Interviewer: This site on a bacterial bulb-type lectin domain-containing protein offers exposed strand backbone and greasy side chains, with charged groups close by. How does a nanobody cover one kind of surface while accommodating the other?

The target sequence is MGYDVHITRKENWFDKCGPAIALDEWKALTQSDPHMRLDGYASAVVGDGHVLRIDSAGLAVWTAYTGGGGSDCNAWFDFRQGNVVVKNPDGEILRKMWQLAQLLEAKVQGDECEVYGADGHVIL

The starting nanobody is DVQLVESGGGLVQPGGSLRLSCAASGRIPDDYASGWFRQAPGKAREFVVAIKSDGVTVDAVSLEGRFTISRDNAKNTVYLQINSLRPEDTAVYYCASGYVDDLYELINPDGWAYWGQGTLVTVSS

Co-folded model of the target and the binder:
């Protein structure tokens, strides 16, 4: 079980109605950022050597993320249903999410509707 | 009550292709994933491919992209297209559906709520 945080224009990230981020909007943003790589897929090792490929059209990597320390940890930003989602983001990623959210005229909201500020801490 | 029924299995030659179907009777929750597992004789049931409710697909890299999942919501049916069939693909293929949140739950058969009874695919010359 993980905890997701969302870049969303919606009042709550799970709302079925409300303003959505367009996929093409997100793609353009990632392509304009020199530290984002828009792959459209990701690979992950799970269990004892099983490797999975995830295909998602808006899946991007933040290549300047330092939390991995040269490890295989990746800062994946996934586009889902008009939002951008990161699983279990740390403070470094939360600050990046906030920066991207400003450019998208959006906010950063966790699974339980808490809102994150510029420093990566909850403000609402 | 939901039942999943696989069809389309049979005997095929190496290099051939086969399409399996999985029809659901009843309503599957909108946020459930659909997936395919397989089990060769004497081996554990292994993950093949899945499609999430939002259309994101996940497959096992070891299968080299030869297995493709698709979904027809109007027919309440999920498909598995198998290409470039090899003798090691011989197995019983199972359709599954469930709320599966992350990758290690996705490969774990215990996380899936509904299962078909399986369809046998045999690859021999």
């Amino acid at each position: 079980m993980g905890y997701d945080v969302h870049i969303t224009r919606k009042e709550n990230w799970f709302d079925k109605c409300g303003p959505a981020i367009a996929l093409d909007e997100w793609k353009a943003l990632t392509q304009s950022d020199p530290h984002m790589r828009l792959d459209g897929y990701a690979s992950a090792v799970v269990g004892d050597g099983h490797v999975l490929r995830i295909d998602s059209a808006g899946l991007a990597v933040w290549t300047a993320y330092t939390g991995g320390g040269g490890s295989d940890c990746n800062a994946w930003f996934d586009f889902r249903q008009g939002n951008v989602v990161v699983k279990n983001p740390d403070g470094e990623i939360l600050r990046k999410m906030w920066q991207l959210a400003q450019l998208l005229e959006a906010k950063v909201q966790g699974d339980e509707c808490e809102v994150y500020g510029a420093d990566g801490h909850v403000i609402l | 009550d939901v039942q999943l029924v696989e069809s389309g299995g049979g005997l095929v030659q190496p290099g051939g292709s086969l399409r399996l179907s999985c029809a659901a009777s009843g309503r599957i929750p909108d946020d459930y994933a659909s997936g395919w597992f397989r089990q060769a004789p004497g081996k554990a049931r292994e993950f093949v491919v899945a499609i999430k409710s939002d259309g994101v697909t996940v497959d096992a890299v070891s299968l080299e992209g030869r297995f493709t999942i698709s979904r027809d919501n109007a027919k309440n049916t999920v498909y598995l297209q198998i290409n470039s069939l090899r003798p090691e693909d011989t197995a019983v293929y199972y359709c599954a559906s469930g709320y599966v949140d992350d990758l290690y739950e996705l490969i774990n058969p215990d996380g899936w709520a509904y299962w078909g009874q399986g369809t046998l695919v045999t690859v021999s010359s």

Designer: Numbering each chain sequentially, the binder's T57, D59 and V61 form backbone hydrogen bonds with the target's D55, R53 and V51. Binder F47, V58, L103 and I107 gather around target L52, with some reaching V46 or I54. All structures and binding effects here are computed predictions, not experimental measurements.

Interviewer: Is the candidate D54N+D59E predicted to bind more tightly than the starting sequence?

Designer: No, more weakly. In CDR2, binder D54 rests against target Q81, while D59 sits near the similarly charged target D55. One mutation removes a charge and the other lengthens an acid. The candidate has no reliable pose, so I can't trace the loss to either.

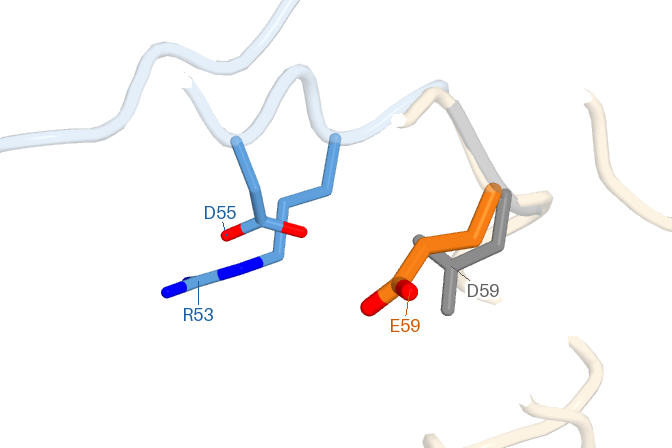
D59E is shown with target R53 and D55, with the old side chain gray, the new one orange and target residues blue. In every panel, a dashed line is a polar contact in that particular model; the text counts only contacts that most of the models share.

Interviewer: Does A33S do anything to binding at all?

Designer: Not really, the prediction is about neutral. Neither alanine nor serine at this CDR1 position keeps a steady contact with the target, so the added hydroxyl has no evident partner. The starting sequence remains the parent sequence.

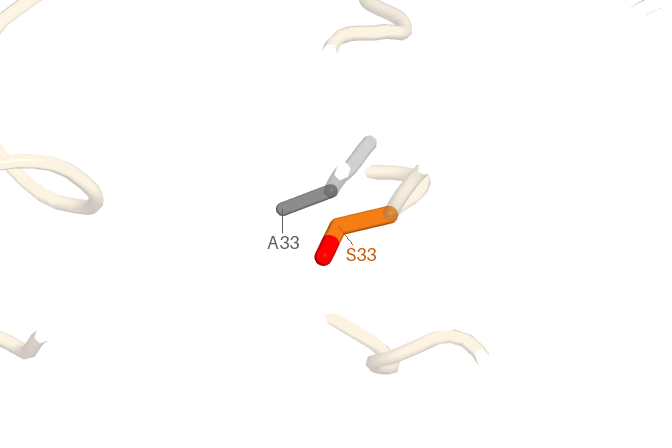
A33S is shown, with no target residue near enough to draw.

Interviewer: What is the expected outcome of K52Y+V56R?

Designer: Probably improved binding, and this becomes the parent sequence. Binder V56 lies against target S56. Arginine keeps that contact, reaches target R80 and forms a salt bridge with target D78, though it also brings two positive charges together. Position 52, also in CDR2, has no steady contact as lysine or tyrosine. The new bridge may help, as may shedding the lysine's charge, but the pair can't be separated.

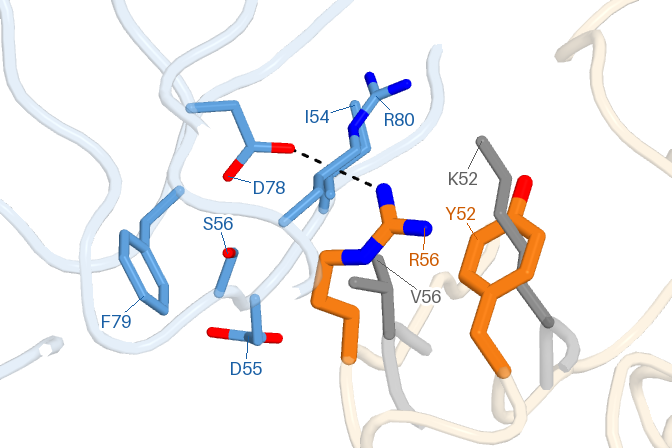
V56R and K52Y are shown with target residues including S56, D78 and R80.

Interviewer: Does D54N alone give tighter predicted binding than this parent sequence?

Designer: No, it is far weaker. The aspartate's contact with target Q81 gives way to a complex with no dependable pose. Asparagine is nearly the same size, so I infer that the negative charge matters, perhaps because target R80 is nearby.

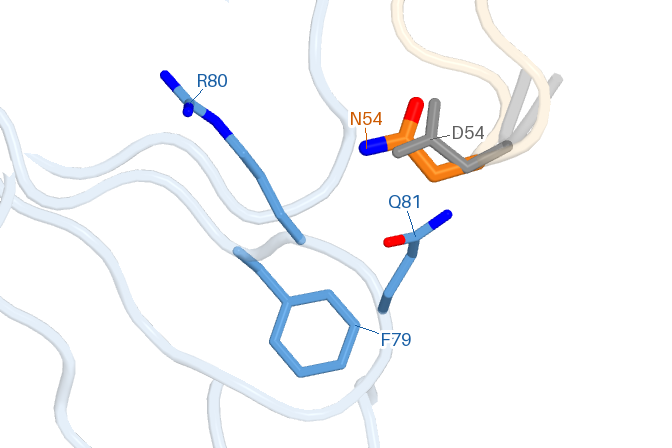
D54N is shown with target F79, R80 and Q81.

Interviewer: Does Y104D change binding?

Designer: Yes, it strengthens predicted binding greatly, and it is carried forward. In CDR3, the tyrosine leans on target V46 and G47. Aspartate keeps the V46 contact and hydrogen-bonds to the backbone of G47, while binder D101 gains a salt bridge with target R80. This loop may suit a polar group better than a bulky ring, though that doesn't establish which change supplies the gain.

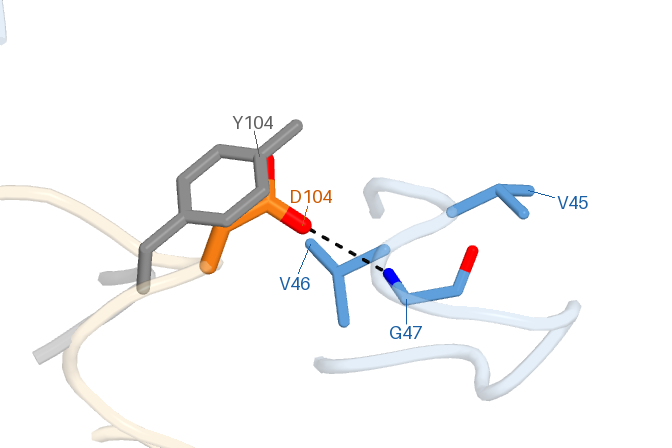
Y104D is shown with target V45, V46 and G47.

Interviewer: What should we expect from D30S+R56V?

Designer: Probably improved binding, making this the new parent sequence. Binder position 30 only grazes target K16, and as serine also Q81. Restoring valine at 56 keeps the contacts with target S56 and R80 without the charge repulsion. R80 now pairs with binder D54 instead of D101, and D101 also loses an unfavorable approach to target D4. Relief around R80 is a plausible reason, although neither mutation is isolated.

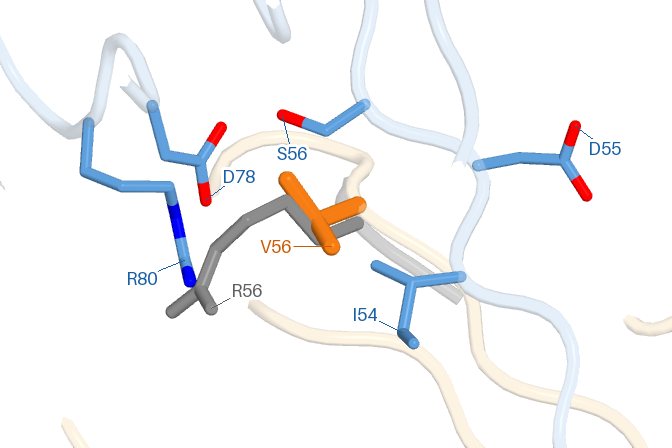
R56V is shown with target residues including S56, D78 and R80.

Interviewer: Is Y52K+D110N expected to bind more tightly?

Designer: No, much more weakly. Binder Y52 just brushes target R80, and lysine puts a positive charge beside it. Binder S53 loses its hydrogen bond to target Q81 and V56 loses its contact with R80, although D101 regains its bridge. Position 110 in CDR3 has no steady contact either way. I suspect repulsion from the lysine, without being able to exclude D110N.

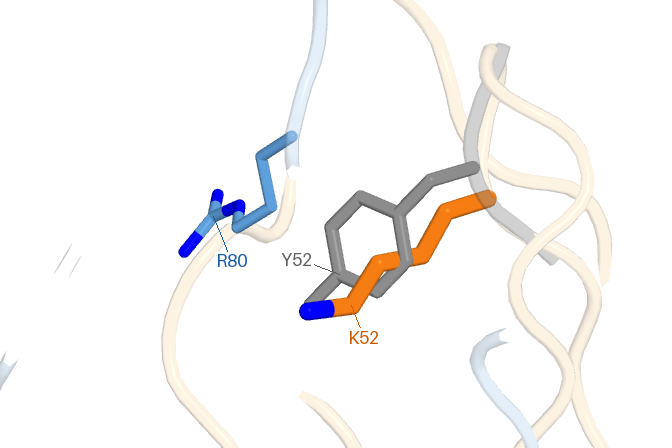
Y52K is shown with target R80.

Interviewer: Does Y99D have any effect?

Designer: Hardly any is predicted, and the parent sequence stays. This also swaps a CDR3 tyrosine for aspartate, but neither residue holds a steady target contact here. The value of a substitution evidently depends on what it faces.

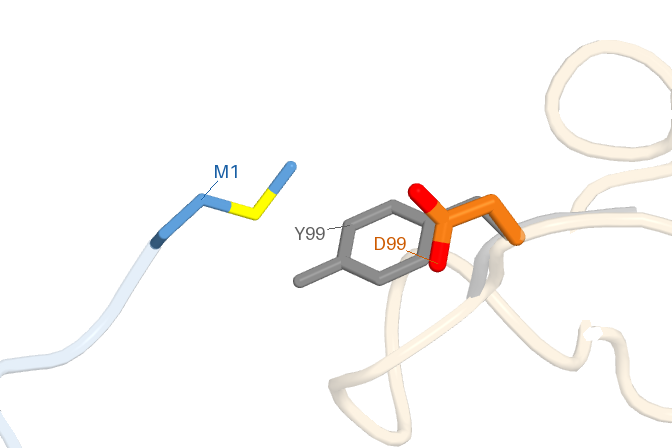
Y99D is shown with target M1.

Interviewer: What is the likely outcome of G55F+E105D?

Designer: Probably much diminished binding. Binder G55 skims target D55, and phenylalanine adds only glancing contacts with S56 and A57. Shortening E105 removes a faint contact with target M1. More tellingly, binder S53 and D54 both lose hold of target Q81, and the bridge from D54 to R80 disappears. Glycine may permit a CDR2 turn that phenylalanine disturbs, though both mutations could contribute.

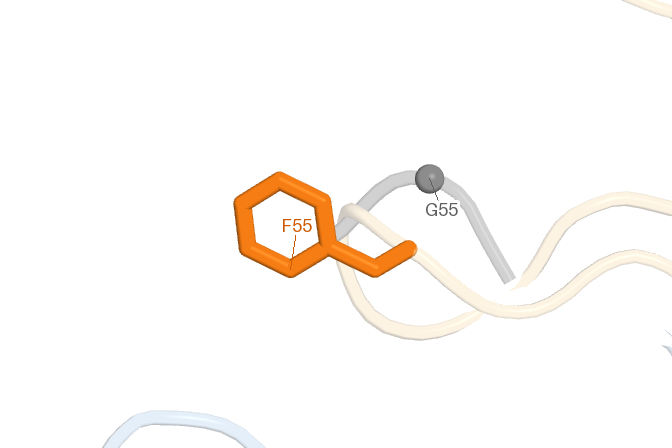
G55F is shown, with no target residue within drawing range.

Interviewer: Does V58D+L103F bind more tightly in the model?

Designer: No, binding is far weaker. Binder V58 and L103 both nestle against target L52 and I54, and L103 also meets V46. Aspartate would be costly to bury there, and phenylalanine might crowd the patch. With no trustworthy pose for the candidate, both explanations remain inferences.

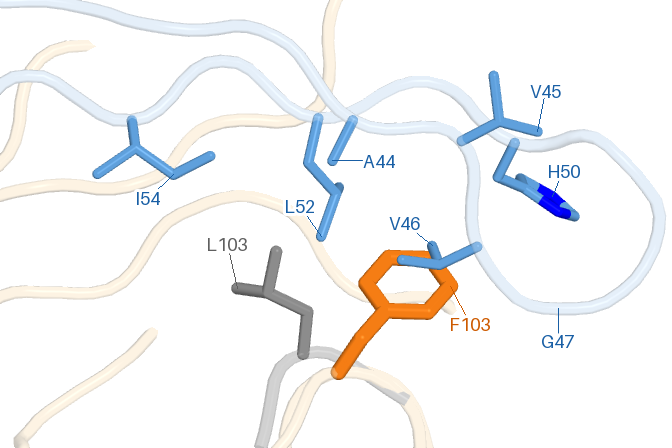
L103F is shown with the variant laid onto the earlier design's pose, near target residues including V46, L52 and I54.

Interviewer: Does V58S+D59N do anything to binding?

Designer: Yes, it sharply weakens predicted binding. The binder adopts a different pose. Serine at 58 gives up valine's packing on target L52 and I54, keeping only light contacts with I54 and nearby residues. Position 59 switches its backbone partner from target R53 to D55. Losing a hydrophobic anchor could let the strand slip, though this pair alone doesn't prove it.

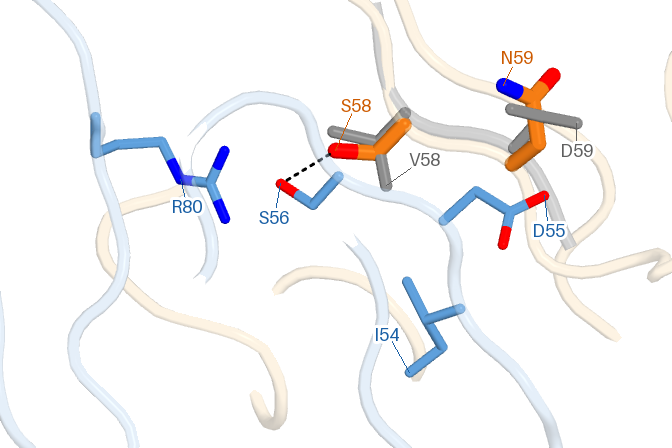
D59N and V58S are shown with the old binder laid onto the new pose, beside target I54, D55, S56 and R80.

Interviewer: What is expected of S30D+T57V?

Designer: Probably unchanged binding, so neither is kept. Binder position 30 loses its faint contact with target K16 and still grazes Q81. Valine at 57 preserves the hydrogen bond with target D55, which uses backbone atoms and needs no threonine hydroxyl. Tolerating aspartate at 30 again hints that R56V mattered more in the earlier pair.

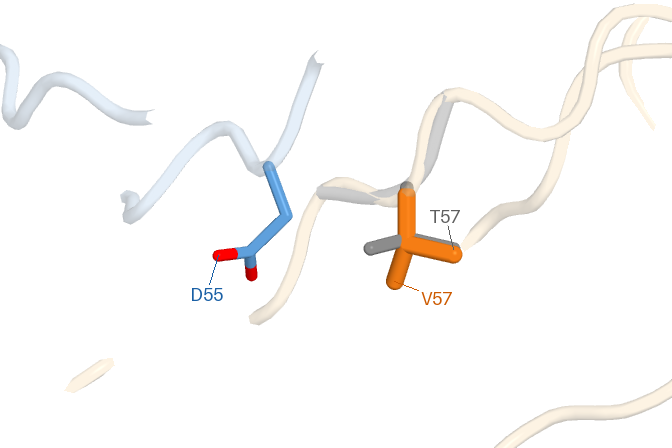
T57V is shown with target D55.

Interviewer: Is S53Y+D104E predicted to bind more tightly than the parent sequence?

Designer: No, binding is essentially unchanged, and the parent sequence stands. Tyrosine at 53 loses the hydrogen bond to target Q81, while glutamate at 104 retains both the V46 contact and the bond to the G47 backbone. Unless the effects cancel, the serine's bond is dispensable and 104 has room for a longer acid.

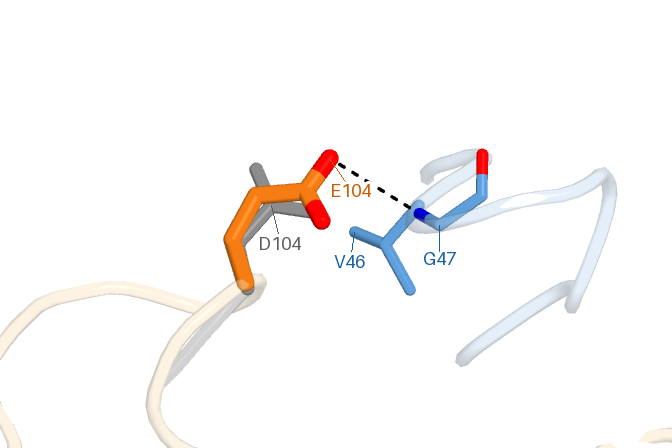
D104E is shown with target V46 and G47.

Interviewer: Does V56I+D59E affect binding?

Designer: Yes, the prediction is weaker. Isoleucine touches the same target residues as valine, S56 and R80. Glutamate keeps the backbone bond to target R53 and adds packing against it, but remains near the negative D55. Binder S53 loses its bond to Q81, which seemed dispensable just now, so the contacts don't explain the decline well.

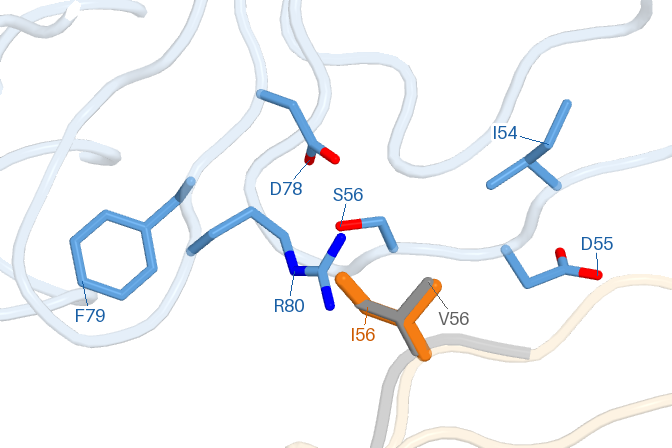
V56I is shown with target residues including I54, S56 and R80.

Interviewer: What is the expected outcome of D59N+D104Q?

Designer: Probably unchanged binding, and neither is adopted. Asparagine keeps the backbone bond with target R53 and removes the repulsion with D55. Glutamine still bonds to target G47, though binder positions 103 and 104 both lose contact with V46. Gains and losses may offset, but neither charge looks essential. That also points to V58S as the likelier cause of the earlier shift in pose.

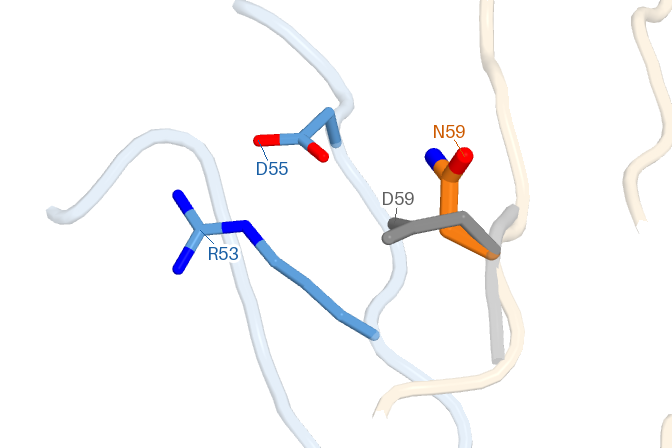
D59N is shown with target R53 and D55.

Interviewer: Does D104R give tighter modelled binding?

Designer: No, it is about the same, so the parent sequence holds. Arginine only brushes target V46 and G47, and the hydrogen bond is gone. Since even reversing the charge is tolerated, I infer that the large gain from Y104D owes more to removing tyrosine than to any particular bond from aspartate.

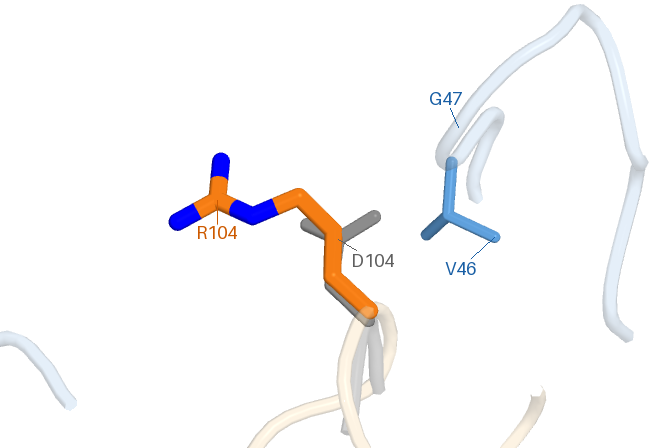
D104R is shown with target V46 and G47.

Interviewer: Which design comes out best overall?

Designer: The one carrying D30S+K52Y+Y104D, with position 56 back at its original valine. It has a confidently modelled interface and is predicted to bind far better than the start.

Its sequence is DVQLVESGGGLVQPGGSLRLSCAASGRIPSDYASGWFRQAPGKAREFVVAIYSDGVTVDAVSLEGRFTISRDNAKNTVYLQINSLRPEDTAVYYCASGYVDDLDELINPDGWAYWGQGTLVTVSS

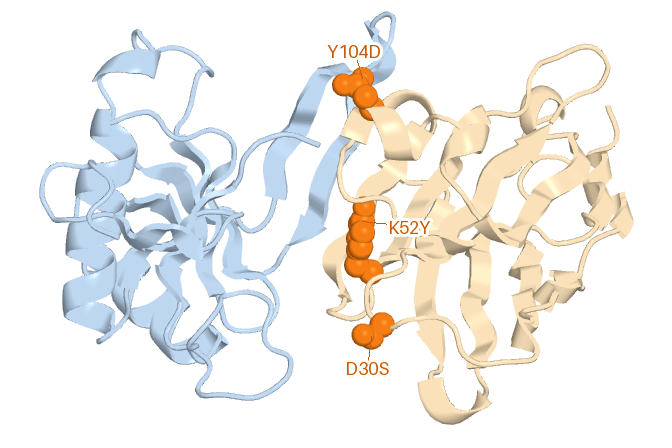
The final complex is shown with the target pale blue, the binder pale orange and side chains differing from the start as orange spheres.

Interviewer: So what does this target want from a binder?

Designer: The predictions favor a strand paired through the backbone of binder 57, 59 and 61, supported by hydrophobic F47, V58, V61, L103 and I107 around target V46, L52 and I54. Near target R80, they favor aspartate at 54, with uncharged Y52 and compact V56 beside it. At 104, they accept several polar side chains, acidic, neutral or basic.

They argue against neutralizing D54 or returning tyrosine to 104. Less firmly, because these mutations come in pairs, they discourage positive charge near R80, polar residues at 58, bulky rings at 55 or 103, and glutamate at 59.